Side-chain substitutions in a minibinder against an ArsR family regulator

The starting design is a 67-residue, three-helix minibinder modelled against a DNA-binding transcriptional regulator of the ArsR family from Methylobacteriaceae.

Target sequence: MLNESETLGILIALAQESRLRILRLLLRELPAGLPAGRIAETLGCTPSTLSFHLGHLERVGLVHSRRRAQSIIYAANPETLSGLIGFLSQDCCGGVPESCLPVVPAPAACGPPQELVEG

Starting binder: QSDEEEMLEIFDSMSEAGRDDFADDVVDLFREFLGYREISEEEKRFFKERLKEFLESFRERFRRRRS

Here is the predicted structure of the unmutated complex.
């Protein structure tokens, strides 16, 4: 569960158009992710700008990187978004998320069947 | 500059329409992650309001601390 400080950091990271575009792309590329060159090419941003934004996204836990062969691959961490949803849902109902929205704040909504929630 | 100060600068720099657009962008990530099948327009409005309320409440508490 995210605390307030972590949530603020995540919201700062999302408060920039390029970082939003990067994250959307990587969410669609789950679970494999993409190398930085592919991300830059797809979004039309410079390598230095991309590196700056990927660093920020990784610092707040919205993405991670790993080596694959001769490339560094960036992939989204959807559990961080689940944590943000949980944080916002918890405030809604005095910490009883399932009573606010049937889809997202309910345990089924907060834990839709996706592999990353389990593991 | 702390994350708290940075978020306040960002939030304060936005117009009301800009804050709504930011909340919209964030909730659209929820739809992308959770699948578009699960978030109705009413639910989207709800999360947008929660996000804006959180940031406003945080701003009020932070400014009180600083005074």
């Amino acid at each position: 569960m995210l605390n307030e400080s972590e949530t603020l950091g995540i919201l700062i990271a999302l408060a920039q158009e390029s970082r939003l575009r990067i994250l959307r792309l990587l969410l669609r590329e789950l679970p494999a992710g993409l190398p930085a060159g592919r991300i830059a090419e797809t979004l039309g941003c410079t390598p230095s700008t991309l590196s700056f934004h990927l660093g920020h996204l990784e610092r707040v836990g919205l993405v991670h990187s790993r080596r694959r062969a001769q490339s560094i691959i960036y992939a989204a961490n959807p559990e961080t978004l689940s944590g943000l949803i949980g944080f916002l849902s918890q405030d809604c109902c005095g910490g009883v998320p399932e009573s606010c929205l049937p889809v997202v704040p309910a345990p089924a909504a907060c834990g839709p069947p996706q592999e990353l929630v389990e593991g | 500059q702390s994350d708290e100060e940075e978020m306040l600068e960002i939030f304060d720099s936005m117009s009301e329409a800009g804050r709504d657009d930011f909340a919209d962008d964030v909730v659209d990530l929820f739809r992308e992650f959770l699948g578009y099948r699960e978030i109705s327009e009413e639910e989207k409005r709800f999360f947008k309001e929660r996000l804006k309320e959180f940031l406003e409440s945080f701003r009020e508490r932070f400014r009180r601390r600083r005074s």

The interface is largely hydrophobic. The binder's first helix lies against target Leu8, Leu11 and Ile12. Its second runs from target Leu11 and Ala15, past Leu20 and Leu27, to the stretch between Pro78 and Leu88. Its third meets both the target's N-terminal helix and the region around Leu88, with binder Arg50 hydrogen-bonding to the Leu88 backbone and binder Arg61 forming a salt bridge with target Glu4.

All structures are computed, and every statement about binding is a prediction drawn from the modelled interface, not a measurement. Each trial makes one substitution in the binder and is compared with the parent, the best design up to that point.

Trial 1. The predicted affinity conferred by D3N exceeds that of the parent. In the first helix, Asp3 rests against target Ile12; Asn3 keeps this contact and adds a hydrogen bond to the backbone of target Ser5. An amide can donate a hydrogen bond where a carboxylate cannot, which may explain the gain. D3N is carried forward.

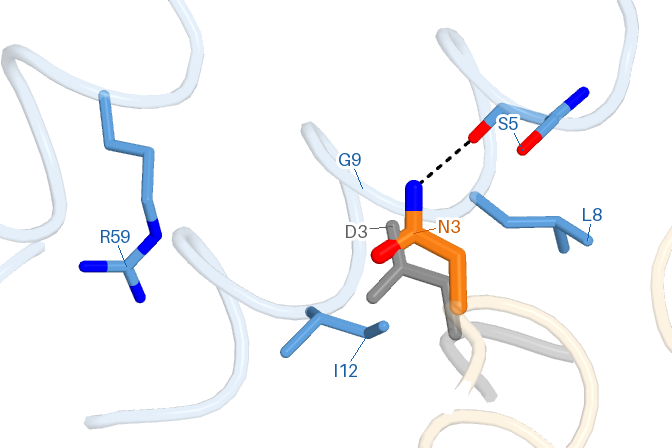
D3N near target Ser5, Leu8 and Ile12, with the old side chain in gray, the new one in orange and target residues in blue. Dashes in these pictures mark polar contacts in a single prediction; the text goes by what most predictions agree on, which may be fewer bonds.

Trial 2. With Y36M, the binder likely ranks alongside the parent. Tyr36, in a loop, only grazes target Pro105, and methionine makes no lasting contact. The ring appears to contribute little, and the parent is retained.

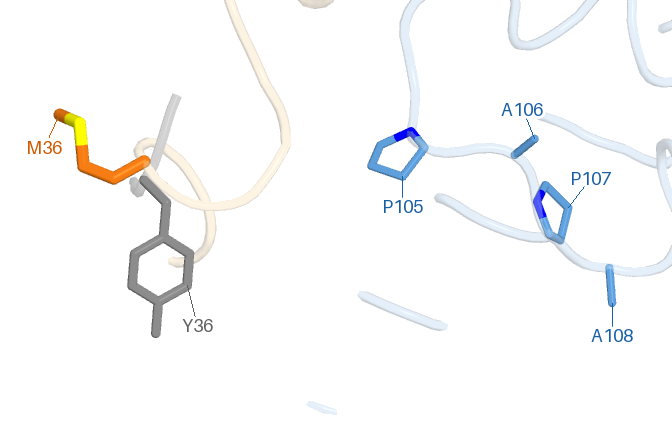
Y36M beside target Pro105, Ala106 and Pro107.

Trial 3. In terms of predicted binding, M7F is a step backward. Both side chains touch target Leu8, Leu11 and Ile12 from the first helix, but in the variant binder Phe54 loses target Leu11 and binder Phe46 loses target Cys92. A rigid ring may disturb packing that flexible methionine accommodates. Met7 stays.

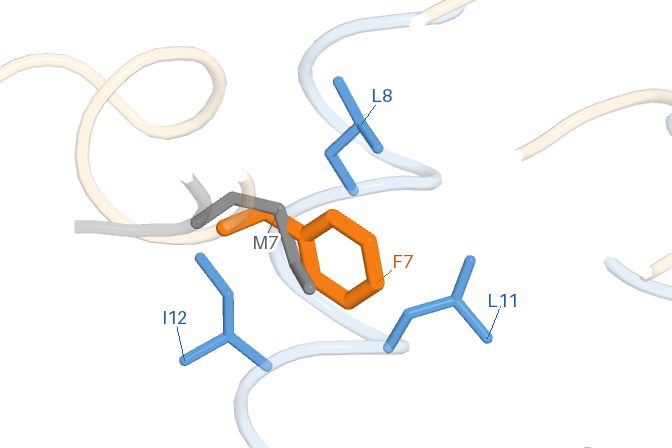
M7F with target Leu8, Leu11 and Ile12.

Trial 4. Against the parent, the F33L variant wins on predicted affinity. Phe33, in the second helix, touches target Leu27, Pro78, Leu81 and Ser82, whereas leucine keeps only Pro78 and Leu81. However, binder Leu29 and Glu32 now reach target Leu27, and Glu32 also meets target Arg28. The smaller side chain may let its neighbours settle closer, outweighing the loss of binder Phe46's contacts with target Cys92 and Cys100. F33L joins D3N in the parent.

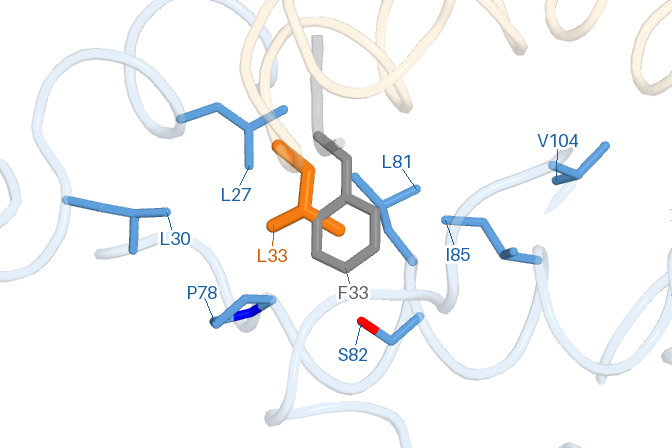
F33L among target Leu27, Pro78, Leu81 and Ser82.

Trial 5. The affinity computed for S57D is about equal to the parent's. Neither serine nor aspartate at this third-helix position holds a contact with the target, so the added charge has no evident partner. The substitution is not kept.

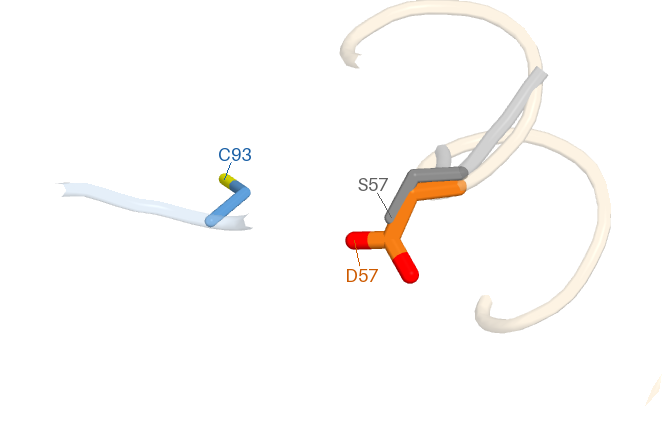
S57D with target Cys93.

Trial 6. With F30T, the binder likely ranks below the parent. From the second helix, Phe30 covers target Leu84, Ile85 and Leu88, while threonine reaches only Ile85. A short, partly polar side chain probably leaves this hydrophobic patch underfilled. New contacts elsewhere, including binder Phe54 with target Leu88, do not compensate, and Phe30 is retained.

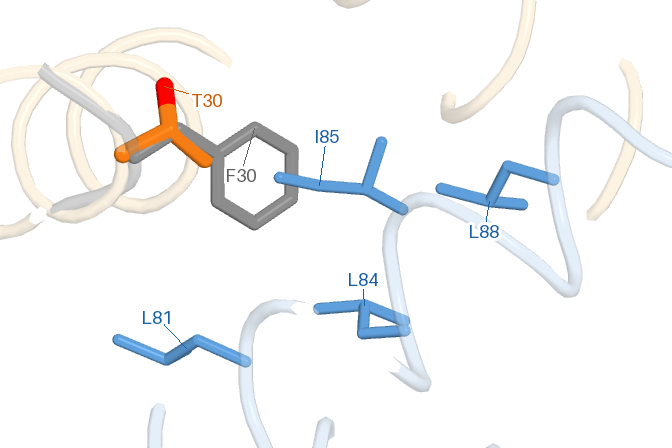
F30T facing target Leu81, Leu84, Ile85 and Leu88.

Trial 7. For modelled binding, F54N is a large step backward. Phe54, in the third helix, bridges target Glu4, Thr7, Leu8 and Leu11 on one side and Phe87 on the other. Asparagine gives up all of these and touches only target Leu88. A small amide seems a poor replacement for a ring in so nonpolar a site, and the parent stands.

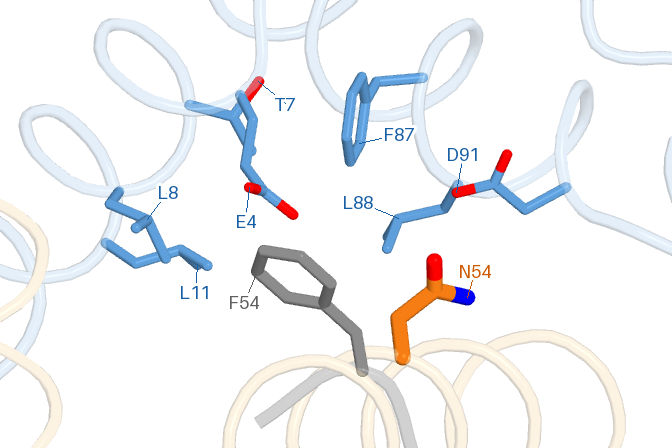
F54N amid target Thr7, Leu8, Leu11, Phe87 and Leu88.

Trial 8. Against the parent, the F47A variant loses on predicted affinity. Phe47 extends from the third helix to target Ile85, which alanine is too short to reach. Even this limited hydrophobic contact appears useful, although the ring may also support the binder's own fold. Phe47 remains.

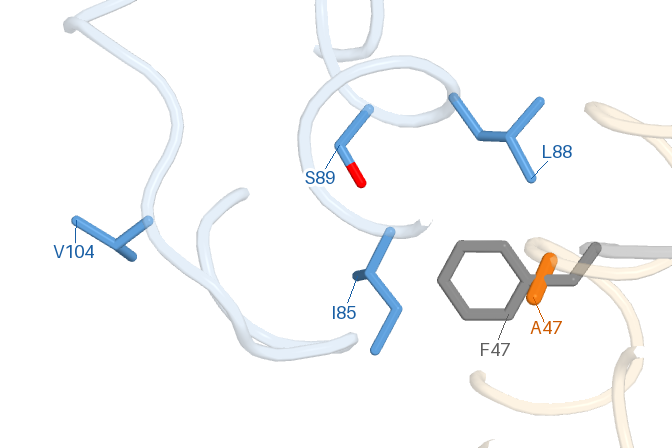
F47A near target Ile85, Leu88 and Ser89.

Trial 9. The expected affinity with E4Y trails that of the parent. Binder Glu4, in the first helix, lies against target Leu8. Tyrosine preserves that contact, adds packing against target Glu4 and Ser5, and hydrogen-bonds to the target's Glu4. These apparent gains leave the decline unexplained, and the substitution is dropped.

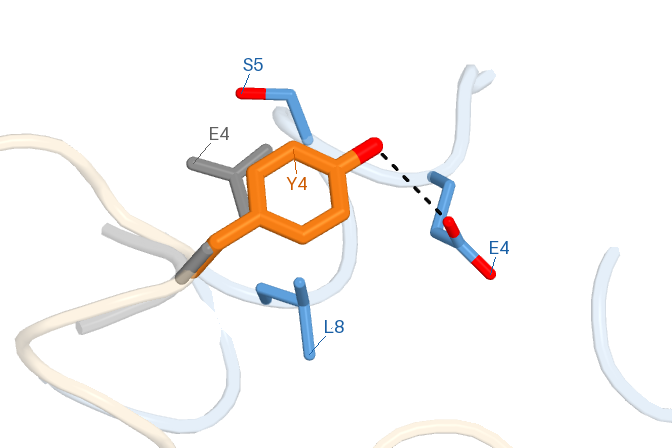
E4Y with target Glu4, Ser5 and Leu8.

Trial 10. With L33W, the binder likely falls below the parent. Tryptophan keeps leucine's contacts with target Pro78 and Leu81 and spreads onto Leu27, Ser82 and Ile85. Both aromatic residues at this position thus touch more of the target than leucine yet fare worse, suggesting that bulk hinders the seating of the second helix. Leu33 is kept.

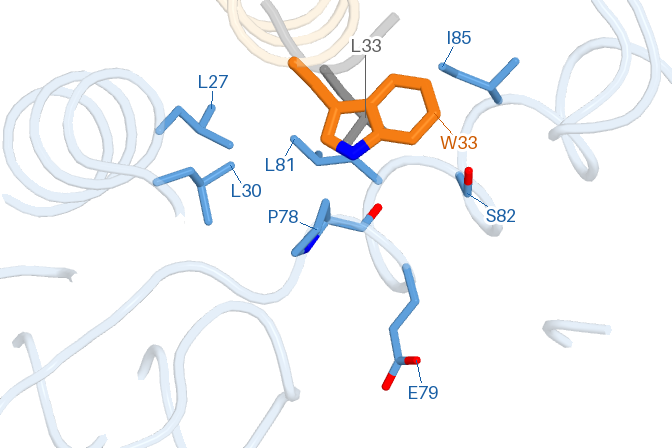
L33W among target Leu27, Pro78, Leu81, Ser82 and Ile85.

Trial 11. In terms of predicted binding, L29G is a major setback. Leu29 sits in the second helix among target Leu14, Leu20, Leu23, Arg24 and Leu27. Glycine merely brushes target Arg24, Leu27 and Leu81. Removing the side chain presumably empties the pocket and may also loosen the helix, so Leu29 stays.

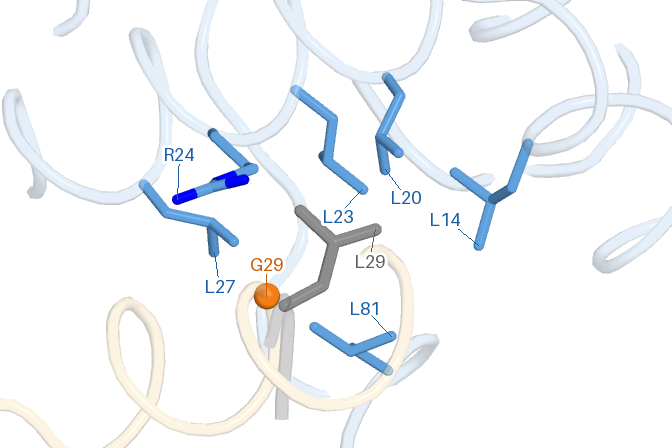
L29G with target Leu14, Leu20, Leu23, Arg24 and Leu27.

Trial 12. The E42D variant ties with the parent on computed affinity. This third-helix position makes no persistent target contact with either acidic side chain. Binder Phe47 picks up target Leu88, without evident benefit, and the parent is unchanged.

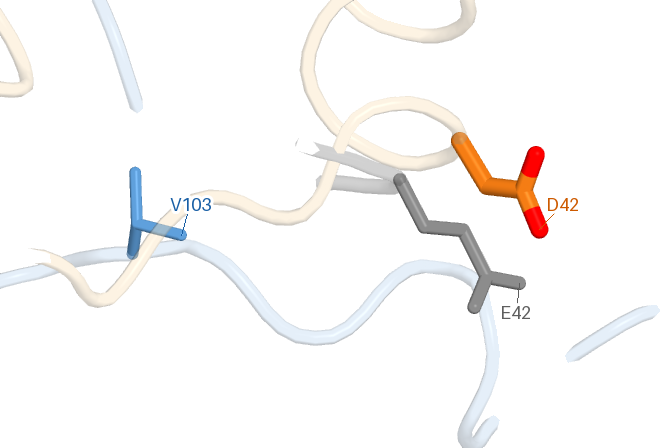
E42D with target Val103.

Trial 13. The predicted affinity conferred by L29W falls far short of the parent's. Tryptophan retains target Leu20, Leu23, Arg24 and Leu27 but exchanges Leu14 for Leu81. Binder Arg50 also loses its hydrogen bond to the target Leu88 backbone, while binder Phe46 gains target Cys92 and Cys100, hinting that the large ring shifts the binder. Taken with L29G, this suggests a pocket sized for leucine, which is retained.

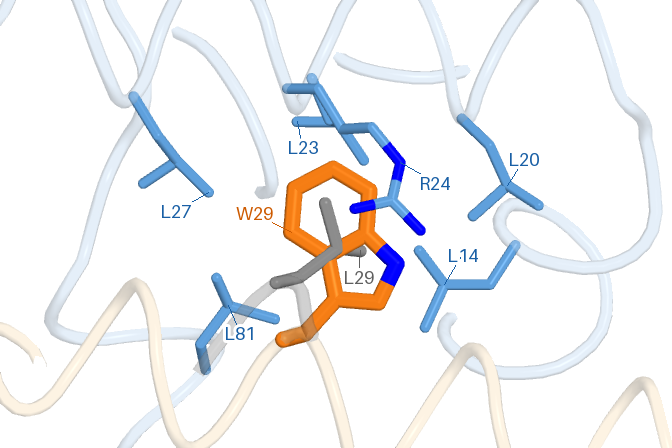
L29W with target Leu14, Leu20, Leu23, Leu27 and Leu81.

Trial 14. With F54M, the binder likely ranks beneath the parent. Methionine holds target Thr7, Leu8 and Phe87 but lets go of Glu4 and Leu11. The penalty is milder than with asparagine, consistent with hydrophobicity doing part of the work and the breadth of the ring supplying the rest. Phe54 remains.

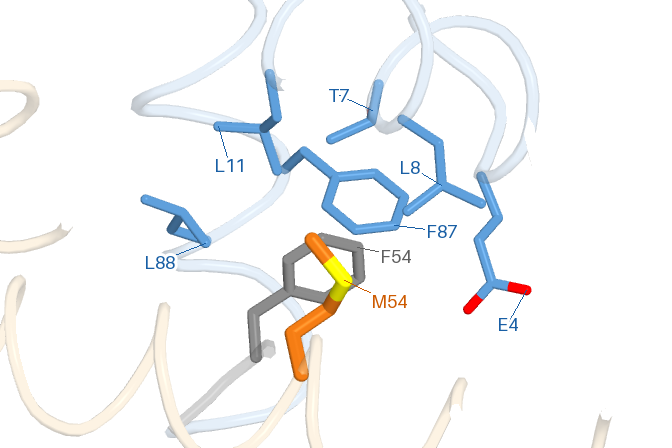
F54M amid target Glu4, Thr7, Leu8, Leu11 and Phe87.

Trial 15. For predicted binding, L51I is neither a gain nor a loss. Leu51, in the third helix, touches target Leu11 and Leu88, and isoleucine keeps only Leu88. Binder Leu55 takes up Leu11, binder Phe47 gains Leu88, and binder Arg50 forms a salt bridge with target Asp91. These adjustments may offset the lost contact, but the substitution is not adopted.

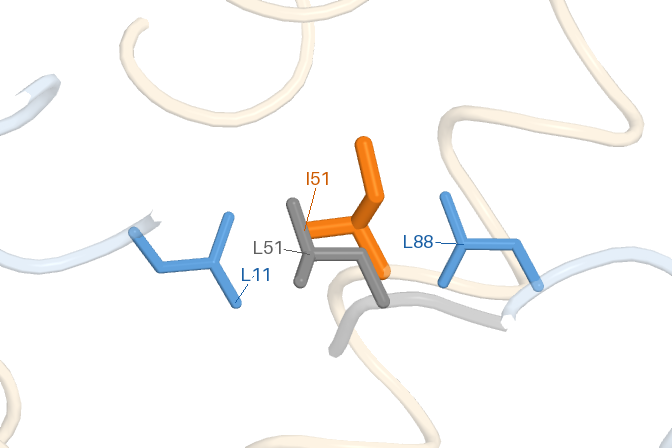
L51I with target Leu11 and Leu88.

Trial 16. Against the parent, the F22L variant loses heavily on modelled affinity. Phe22, in the second helix, spans target Leu11, Leu14 and Ala15, and leucine no longer reaches Leu11. Binder Met7 also loses Leu11, while binder Leu29 and Glu32 lose target Leu27 and Arg24, respectively. The ring may therefore help position both helices, and it is kept.

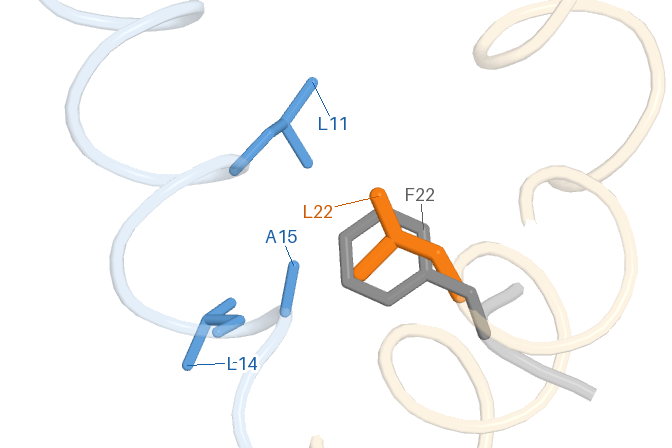
F22L facing target Leu11, Leu14 and Ala15.

Trial 17. The affinity expected from E43D roughly matches the parent's. Glu43, in the third helix, skims target Val103, Val104 and Pro105, whereas aspartate rests on Pro102. Neither contact with this loop seems to matter much, and the parent is retained.

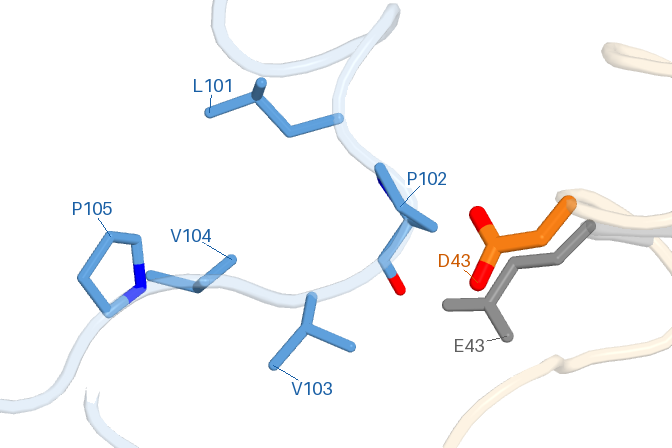
E43D beside the target loop from Leu101 to Pro105.

The best design overall carries D3N and F33L and is predicted to bind far better than the starting design. Its interface is modelled with confidence and includes a salt bridge between binder Glu32 and target Arg28.

Final binder: QSNEEEMLEIFDSMSEAGRDDFADDVVDLFRELLGYREISEEEKRFFKERLKEFLESFRERFRRRRS

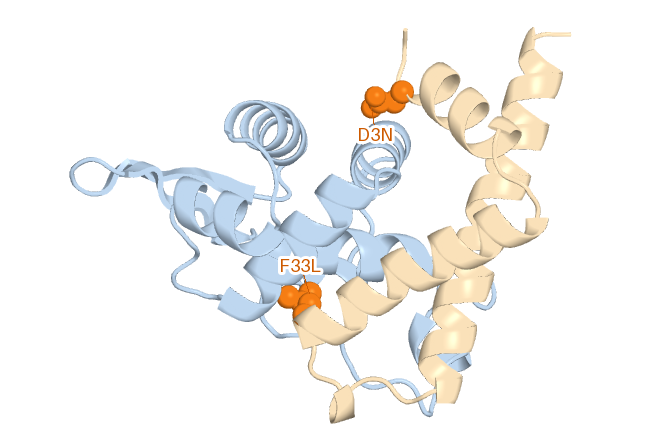
The final complex, with the target in pale blue, the binder in pale orange and the side chains that differ from the start as orange spheres.

For this target, the predictions favor hydrophobic side chains matched in size to each site. Binder Phe22, Leu29 and Phe54 carry the interface most clearly: a ring over target Leu11, Leu14 and Ala15, a leucine in the pocket lined by target Leu20, Leu23 and Leu27, and another ring between the target's N-terminal helix and Phe87. Binder Phe30 and Phe47 give support around target Ile85. The predictions also prefer leucine to an aromatic residue at binder position 33, methionine to phenylalanine at 7, and asparagine to aspartate at 3, where it can bond to the target backbone. Binder positions 36, 42, 43, 51 and 57 tolerate the substitutions tried without benefiting. The changes to avoid are shrinking the anchoring side chains or making them polar, and placing large rings at binder positions 4, 7, 29 or 33, since touching more of the target does not by itself improve predicted binding.